# Editing a nanobody against a stress-response A/B barrel protein

The target is a stress-response A/B barrel domain-containing protein from Bacteroidota, and the sequence used here may be a single domain of it. The binding site is a mostly helical patch that mixes charged, polar and hydrophobic side chains.

Target sequence: MIHHIVMFKLSDTENRALKEHNKRELKKRLEALPPKIDVIRSMEVGINVKESPRAFDVVLVSTFDNLDDLETYRVHPAHQEVVSYVGQIREQTASVDYEM

The binder is a 121-residue nanobody with three variable loops, CDR1, CDR2 and CDR3.

Starting design: QVQLQESGGGLVQAGGSLRLSCAASRSLSSIGAINWYRQPPGMQRELVATILWNGKTYYADSVKGRFTISRDRARNTVYLQMNSLKPEDTGVYYCNALPRRYGEDPFPHYWGQGTQVTVSS

Here is the predicted structure of the unmutated complex.
Amino acid sequence: MIHHIVMFKLSDTENRALKEHNKRELKKRLEALPPKIDVIRSMEVGINVKESPRAFDVVLVSTFDNLDDLETYRVHPAHQEVVSYVGQIREQTASVDYEM
Amino acid sequence: QVQLQESGGGLVQAGGSLRLSCAASRSLSSIGAINWYRQPPGMQRELVATILWNGKTYYADSVKGRFTISRDRARNTVYLQMNSLKPEDTGVYYCNALPRRYGEDPFPHYWGQGTQVTVSS
């Protein structure tokens, strides 16, 4: 079982409503993936509720059977649409992939 | 680095067929996905078809049953067979590659220069 964890820090904007919209839109797009990508075993998306200098904005917590399934997910066209959206709104991402 | 060269575009009557080719500069085994996109006149690029490193394929609803993506691993070439062409299939078709097991976001995509497909009524 592979655990795929990604944290997203979204670009700051003068428009706080836009940043909150972007967090919800990212969550919506990520949550639309499991019906389209059959290798996803589980997926949870959280929006950070505690502001701090080190905090990120959105977290993805997902699982896959093996690394080949994770690669299938990564290159899947539905996922690539989300990656394109993320590229427009993110400042930084960080990830960990671990086996349990 | 992946260099991609498209060919096979042209002018064709509605109902006709074309086969597009996308020659890759490196082994297809090192590429996670090859995609065909098209850009209709005055519109944004849209995904048409995908073939993954493991041979699995995906199609846009608008082309299912008419288009077939395939590959020739010996020639490092991916094909798009386009049958029953319609005027709405007109556009510039681009080949796009996503390397297998490349690093994190943003994922690097490599693009060809495009080939024009024009379907006349």
């Amino acid at each position: 079982m592979i655990h795929h964890i990604v944290m997203f820090k979204l670009s700051d904007t003068e428009n706080r409503a836009l940043k909150e919209h972007n967090k919800r839109e990212l969550k919506k797009r990520l949550e639309a993936l499991p019906p389209k990508i059959d290798v996803i075993r589980s997926m949870e998306v959280g929006i950070n509720v505690k502001e701090s200098p080190r905090a990120f904005d959105v977290v993805l917590v997902s699982t896959f059977d093996n690394l080949d399934d994770l690669e299938t997910y990564r290159v899947h066209p539905a996922h690539q649409e989300v990656v394109s959206y993320v590229g427009q709104i993110r400042e930084q991402t960080a990830s960990v992939d671990y086996e349990m | 680095q992946v260099q991609l060269q498209e060919s096979g575009g042209g002018l064709v009557q509605a109902g006709g067929s074309l086969r597009l080719s996308c020659a890759a500069s490196r082994s297809l085994s090192s590429i996670g996905a090859i995609n065909w996109y098209r850009q209709p006149p005055g519109m944004q690029r849209e995904l048409v078809a995908t073939i993954l490193w493991n041979g699995k394929t995906y199609y846009a609803d608008s082309v299912k049953g008419r288009f077939t993506i395939s590959r020739d691993r010996a020639r490092n070439t991916v094909y798009l067979q386009m049958n029953s062409l319609k005027p709405e299939d007109t556009g510039v078709y681009y080949c796009n590659a996503l390397p297998r097991r490349y690093g994190e976001d943003p994922f690097p995509h490599y693009w060809g220069q495009g080939t024009q497909v024009t379907v006349s009524s």

Every structure and outcome here is computed, and no binding measurements are involved. Numbering runs sequentially along each chain and follows no antibody scheme. Edited residues always belong to the binder, and the residues they touch belong to the target. Each design is built on the running best, initially the starting design, and compared with it.

## Around the target's His76 and Pro77

Design 1 is Tyr58Thr + Leu98Tyr + Phe107Leu. Tyr58 in CDR2 rests on His76 and Pro77, while in CDR3 Leu98 touches Val75 and Gln80, and Phe107 touches Arg74 and Val83. How should it rank against the running best?

Prediction: far below it. No reliable binding arrangement emerges. Three contacting side chains change shape at once, so the blame cannot be assigned.

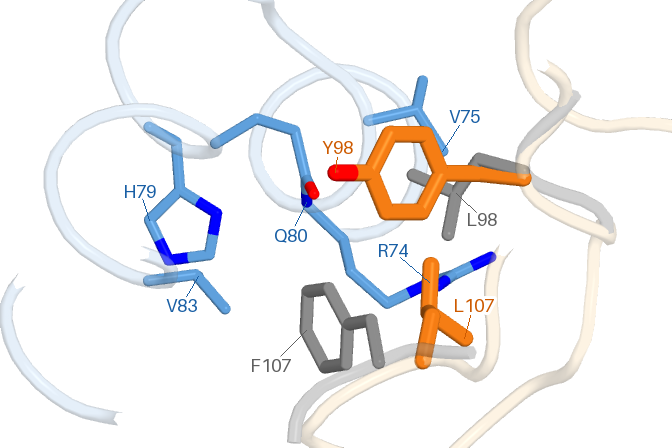
Phe107Leu and Leu98Tyr overlaid on the earlier pose near Arg74, Val75, Gln80 and Val83, with old side chains gray, new ones orange and target residues blue. In every panel, a dashed line is a polar contact in that particular model; some don't hold up in repeat predictions, and the text doesn't count them.

Design 2 is Ala33Phe + Tyr58Trp + Glu104Asp. Ala33 in CDR1 sits against Val75, Tyr58 covers His76 and Pro77, and Glu104 in CDR3 has no lasting contact. What does this do to binding?

Prediction: binding becomes much weaker, and the binder's placement is uncertain. Two contacting residues grow, so crowding is a plausible cause.

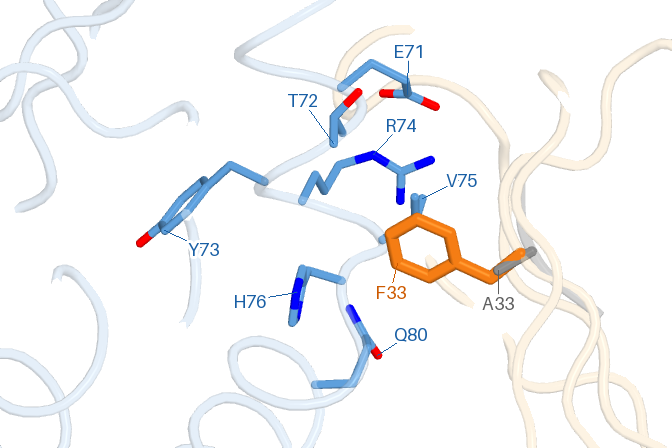
Ala33Phe overlaid on the earlier pose, beside Glu71, Arg74, Val75 and Gln80.

Design 3 is Lys56Arg + Tyr58Gln + Glu104Asp. Lys56 in CDR2 only grazes Asp38, Tyr58 lies on His76 and Pro77, and Glu104 has no regular partner. How does it look?

Prediction: very poor, with no dependable complex. The edits at 56 and 104 preserve charge, which makes the loss of the ring at 58 the likelier cause, though it is not isolated.

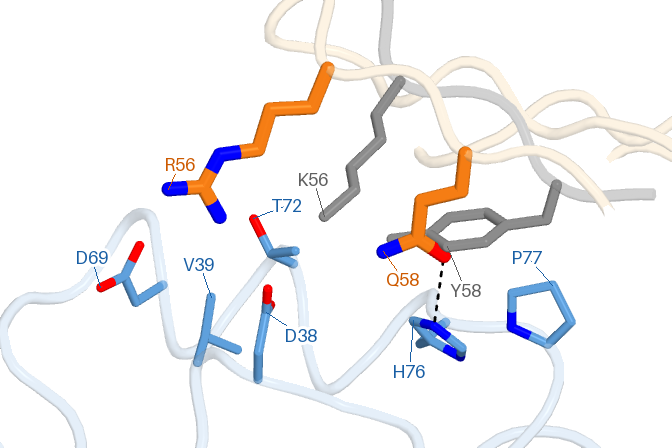
Tyr58Gln and Lys56Arg near Asp38, His76 and Pro77.

Design 4 is Thr50Leu + Leu52Phe + Tyr58His, all in CDR2. Thr50 touches Pro77, Leu52 touches Val75, and Tyr58 meets His76 and Pro77. Where does it rank?

Prediction: well below the running best, without a settled position on the target. Extra bulk at 50 and 52 may not fit, and histidine offers a smaller, more polar ring.

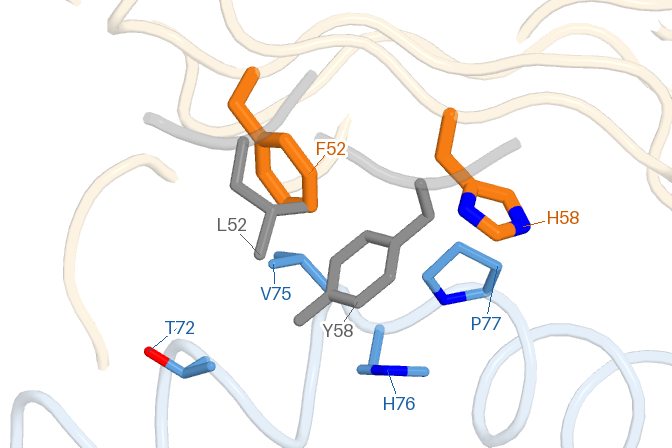
Leu52Phe and Tyr58His beside Thr72, Val75, His76 and Pro77.

Design 5 is Tyr58Phe alone, which removes the hydroxyl from the ring lying on His76 and Pro77. What is the consequence for binding?

Prediction: essentially none, so Tyr58 stays. Phe58 keeps both contacts, although the binder's His109 loses touch with Gln80. The six-membered ring appears to do the work here, as suits the flat surfaces of histidine and proline.

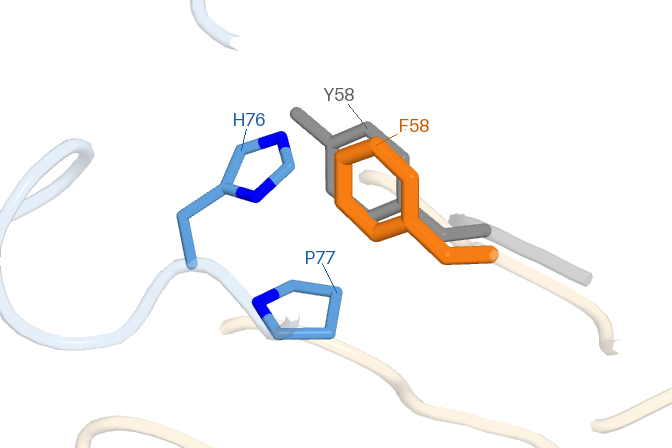
Tyr58Phe against His76 and Pro77.

## Along the target's helix, from Asp68 to Val75

Design 6 is Gly32Val + Leu52Glu + Trp53Arg. Gly32 in CDR1 brushes Glu71 and Val75, Leu52 leans on Val75, and Trp53 in CDR2 lies against Asp68 and Glu71. How does this look for binding?

Prediction: very poor, and no trustworthy pose is found. Arginine might seem to suit the two acids, but it arrives with a charge beside hydrophobic Val75 and a new side chain at 32, either of which could cancel any benefit.

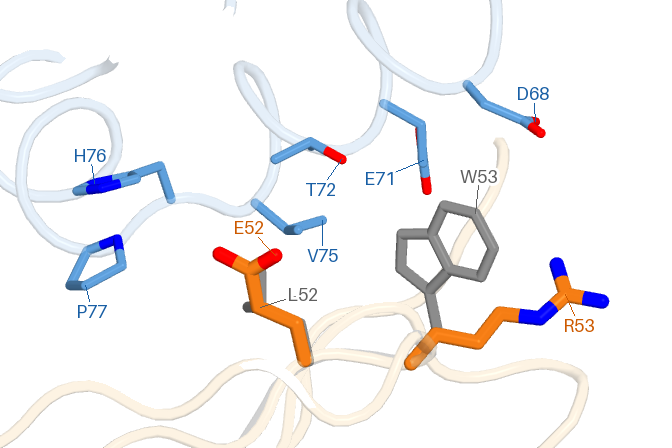
Leu52Glu and Trp53Arg overlaid on the earlier pose, near Asp68, Glu71 and Val75.

Design 7 is Gly32Phe alone, placing a ring where glycine only skims Glu71 and Val75. How should it rank?

Prediction: far below the running best, with no clear docking. Glycine's light contact may mean that the backbone lies too near the target to allow a side chain, or that the loop needs a conformation favored by glycine.

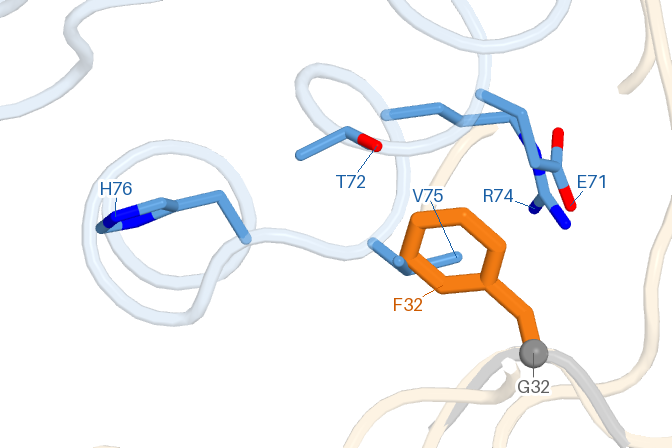
Gly32Phe overlaid on the earlier pose, next to Glu71, Arg74 and Val75.

Design 8 is Gly32Leu, a smaller and more flexible side chain at the same spot by Glu71 and Val75. What happens to binding?

Prediction: it becomes much weaker, and the pose is again unresolved. The difficulty evidently extends beyond aromatic rings, consistent with a position that has little room.

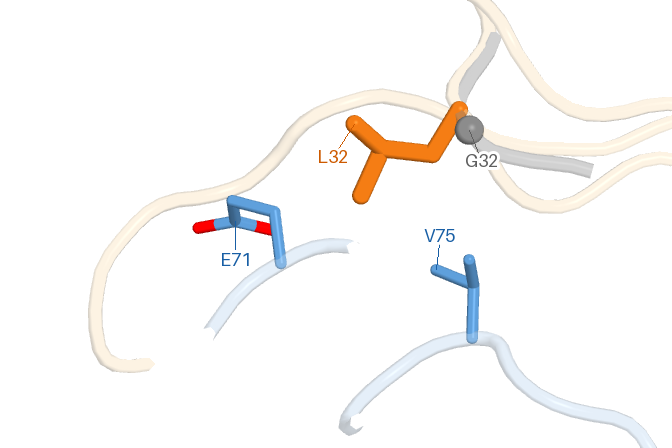
Gly32Leu beside Glu71 and Val75.

Design 9 is Leu98Glu + Glu104Asp + Pro106Val, all in CDR3. Leu98 contacts Val75 and Gln80, Glu104 has no steady partner, and Pro106 touches Arg90. How does it look?

Prediction: very poor, with no convincing complex. Burying a carboxylate beside Val75 would be costly, though replacing the proline could also alter the loop.

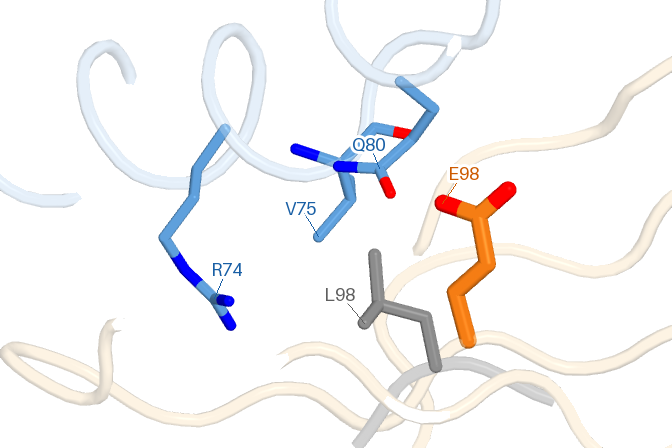
Leu98Glu near Arg74, Val75 and Gln80.

Design 10 is Trp53Phe, which trims the large ring resting on Asp68 and Glu71. Where does it stand against the running best?

Prediction: above it, so it becomes the running best and Phe53 is carried forward. The new ring touches Glu71, Thr72 and Val75 and leaves Asp68. Being smaller, it probably settles more easily against the helix while remaining aromatic.

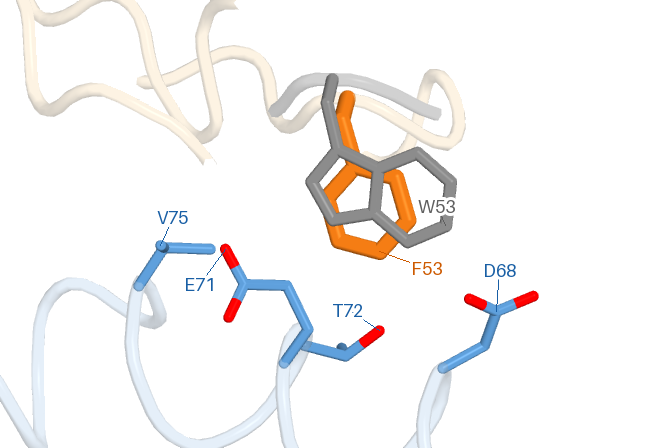
Trp53Phe among Asp68, Glu71, Thr72 and Val75.

Design 11 is Asn35Asp. In the running best, Asn35 of CDR1 forms a hydrogen bond with Gln80. What consequence does the edit have?

Prediction: binding becomes much weaker, with no reliable pose, and Asn35 stays. Aspartate has nearly the same shape, but its side chain cannot donate a hydrogen bond and carries a charge. That points to a need for a neutral polar partner for Gln80.

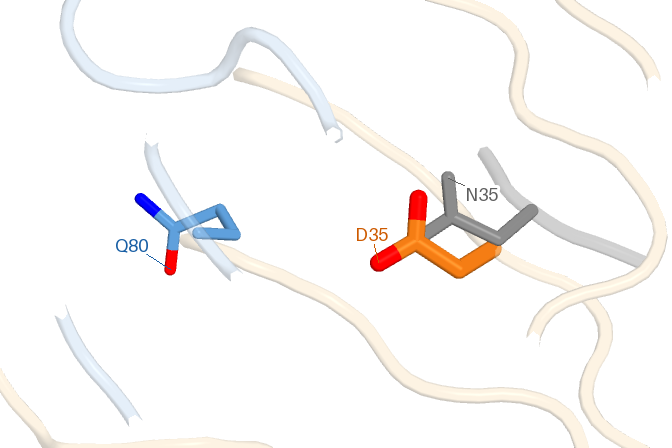
Asn35Asp next to Gln80.

Design 12 is Gly32Gln + Thr50Phe + Phe53Ala. Gly32 now grazes only Val75, Thr50 meets Pro77, and Phe53 spans Glu71, Thr72 and Val75. How does it look for binding?

Prediction: very poor, and the binder cannot be placed with any certainty. The design adds bulk at two small positions and removes a contacting ring, and any of these could be responsible.

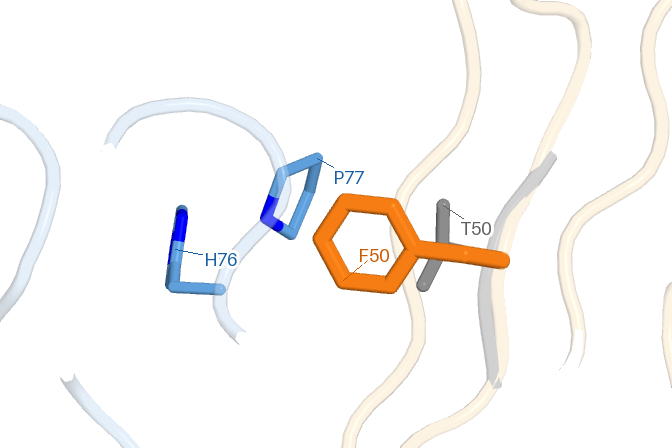
Thr50Phe overlaid on the earlier pose, by His76 and Pro77.

Design 13 is Gly32Thr + Thr50Ile + Phe107Leu. Gly32 skims Val75, Thr50 touches Pro77, and Phe107 rests on Val83. How should it rank?

Prediction: far below the running best, with no settled complex. This fits the other replacements of Gly32, though the edits at 50 and 107 may contribute.

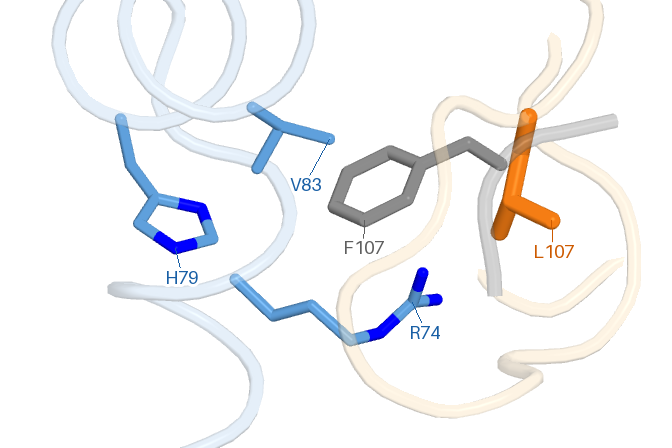
Phe107Leu near Arg74, His79 and Val83.

## CDR3 and the target's Arg74 and Gln80

Design 14 is Leu52Ile + Arg101Glu + Pro106Glu. Leu52 lies on Val75. In CDR3, Arg101 now only brushes Glu71 and Arg74, and Pro106 grazes Arg74. What does this do to binding?

Prediction: binding becomes much stronger, and all three edits enter the running best. Ile52 reaches Thr72 as well as Val75. Glu101 lies along Arg74, forms a salt bridge with it, and makes a backbone hydrogen bond to Glu71. Glu106 still only grazes Arg74, and the binder's Arg100 loses some packing against Glu71.

Replacing a positive charge near Arg74 with a negative one plausibly helps, despite bringing Glu101 close to the like-charged Glu71. The gain belongs to the combination, however, because no edit is tested alone.

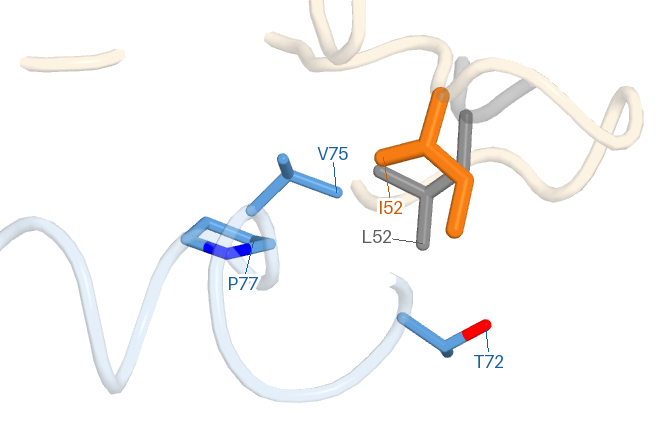
Leu52Ile beside Thr72, Val75 and Pro77.

Design 15 is Tyr58Phe + Leu98Met + Glu101Phe. Tyr58 covers His76 and Pro77, Leu98 touches Val75 and Gln80, and Glu101 pairs with Arg74 and bonds to Glu71. How does it look?

Prediction: poor, as binding deteriorates. Phe58 and Met98 keep their predecessors' contacts, while Phe101 retains only the backbone bond to Glu71. Elsewhere the binder's Tyr37 gains a hydrogen bond to Gln80, its Phe107 reaches Arg74, and its Phe53 trades Val75 for Asp68. Since Tyr58Phe is neutral in design 5, the lost salt bridge is a reasonable suspect, though Met98 is not cleared.

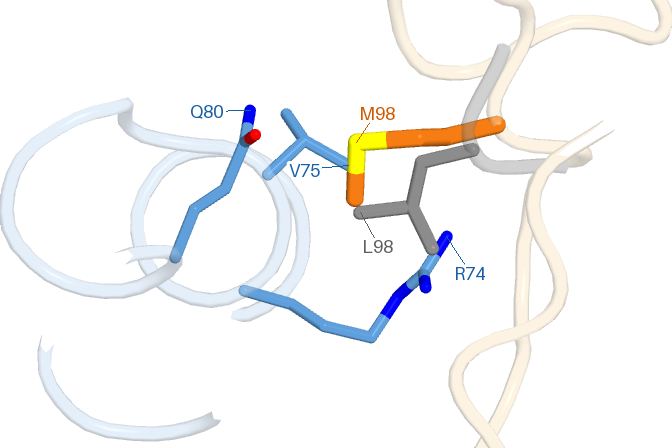
Leu98Met near Arg74, Val75 and Gln80.

Design 16 is Tyr58Thr + Leu98Tyr + Glu106Asn. Tyr58 rests on His76 and Pro77, Leu98 meets Val75 and Gln80, and Glu106 lightly touches Arg74. Where does it rank?

Prediction: far below the running best. Tyr98 adds Arg74 to the old contacts and Asn106 forms a hydrogen bond with Arg90, but Thr58 has no lasting hold on the target. The new contacts probably cannot make up for the missing ring at 58, and tyrosine may also be too bulky at 98.

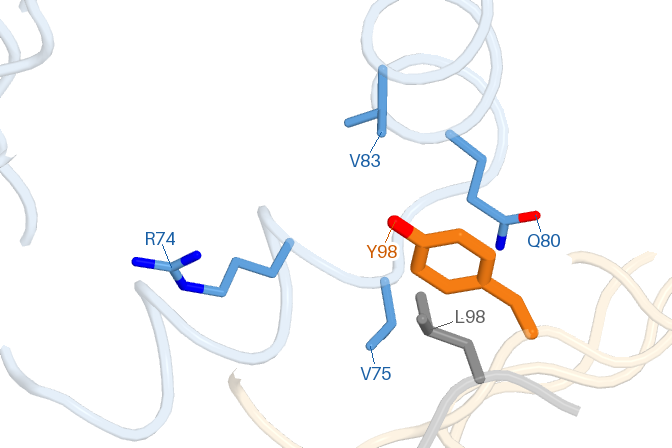
Leu98Tyr among Arg74, Val75, Gln80 and Val83.

Design 17 is Thr50Ser + Pro99Leu + Arg100Ser. Thr50 touches Pro77, the backbone of Pro99 in CDR3 hydrogen-bonds to Arg74, and Arg100 forms salt bridges with Asp68 and Glu71. What is the effect on binding?

Prediction: binding becomes weaker. Ser50 hardly reaches Pro77, Leu99 has no steady contact, and Ser100 offers only a hydrogen bond to Glu71. The binder's Phe107 gains Arg74, but its Asn35 loses the bond to Gln80. Proline may hold the backbone in position for Arg74, and serine lacks arginine's reach and charge, so several losses probably add up.

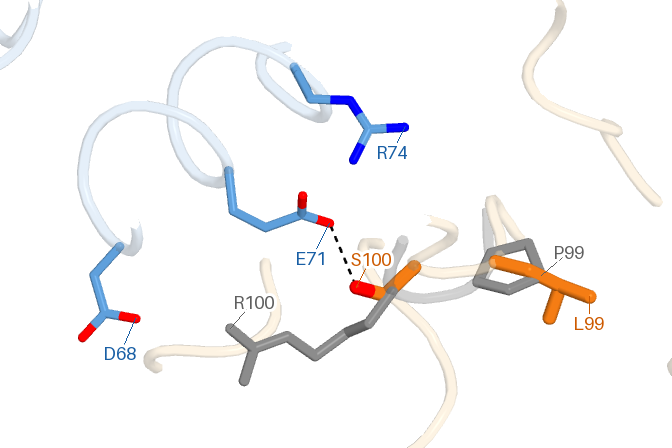
Arg100Ser and Pro99Leu near Asp68, Glu71 and Arg74.

Design 18 is Gly32Leu + Asn35Leu + Leu98Tyr. Gly32 brushes Glu71 and Val75, Asn35 bonds to Gln80, and Leu98 touches Val75 and Gln80. How does it look?

Prediction: very poor, with no dependable pose. Gly32Leu has this effect by itself in design 8, and leucine at 35 cannot supply the side-chain hydrogen bond.

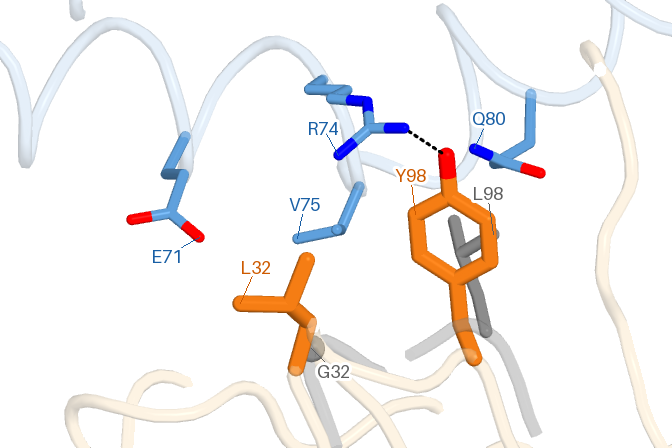
Leu98Tyr and Gly32Leu near Glu71, Arg74, Val75 and Gln80.

Design 19 is Leu98Ile + Glu106Ala + His109Gln, all in CDR3. Leu98 contacts Val75 and Gln80, Glu106 grazes Arg74, and His109 now has no regular partner. How should it rank?

Prediction: above the running best, and all three edits are kept. Ile98 holds Gln80 but leaves Val75, Ala106 makes a backbone hydrogen bond to Arg74, and Gln109 has no steady contact. The binder's Phe107 gains Arg74 and Gln80, while its Phe53 trades Val75 for Asp68. CDR3 may sit more snugly around Arg74, though no single edit can be credited.

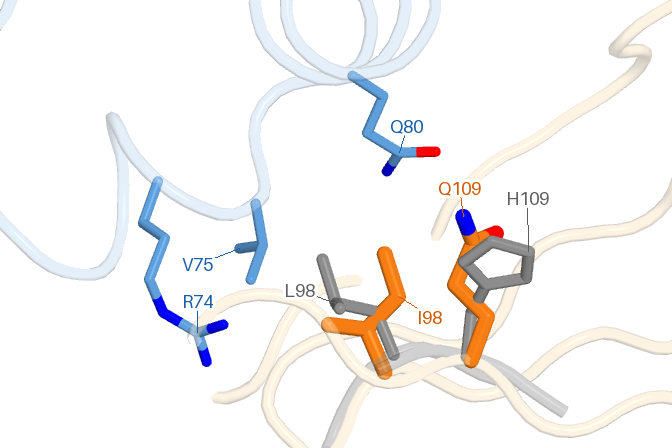
Leu98Ile and His109Gln near Arg74, Val75 and Gln80.

## The whole interface

Design 19 is the overall best, predicted to bind far better than the start and with a confidently modelled interface. It differs from the start by Leu52Ile + Trp53Phe + Leu98Ile + Arg101Glu + Pro106Ala + His109Gln.

Final design: QVQLQESGGGLVQAGGSLRLSCAASRSLSSIGAINWYRQPPGMQRELVATIIFNGKTYYADSVKGRFTISRDRARNTVYLQMNSLKPEDTGVYYCNAIPREYGEDAFPQYWGQGTQVTVSS

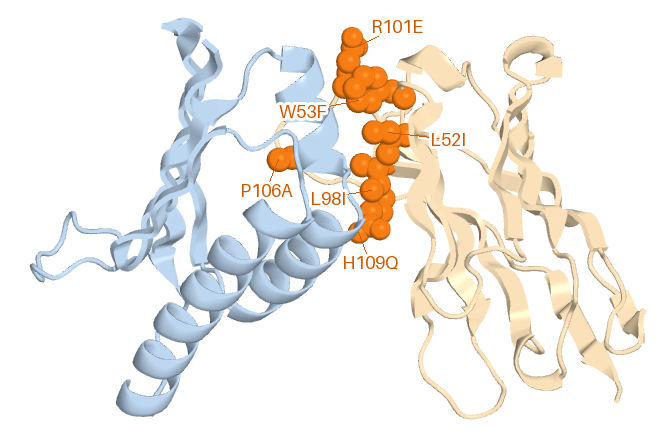
The final complex, with the target pale blue, the binder pale orange and the side chains that differ from the start shown as orange spheres.

## What this target wants from a binder

Around the target's His76 and Pro77, the predictions favor a six-membered aromatic ring at binder position 58, either tyrosine or phenylalanine, flanked by Thr50 and the framework's Leu47. Along the helix they favor compact hydrophobic residues: Ala33 against Val75, Ile52 against Thr72 and Val75, and phenylalanine over tryptophan at 53.

The charged residues appear to want matched partners. The binder's Arg100 pairs with the target's Asp68, while the target's Arg74 is held by the backbones of binder residues 99 and 106 and the rings of Tyr102 and Phe107. Glutamate at binder position 101 arrives with the large predicted gain, but its salt bridge is not among the final model's main contacts, so its role is uncertain. The target's Gln80 suits a neutral hydrogen-bonding Asn35, with Ile98 and Phe107 alongside and the latter also covering Val83.

The clearest things to avoid are a bulky side chain at binder position 32, where every replacement of glycine accompanies a large predicted loss, and aspartate at 35. On evidence from combined edits only, the predictions also disfavor extra bulk at 33 and 50, tyrosine at 98, acids at 52 and 98, and giving up the ring at 58 or 107.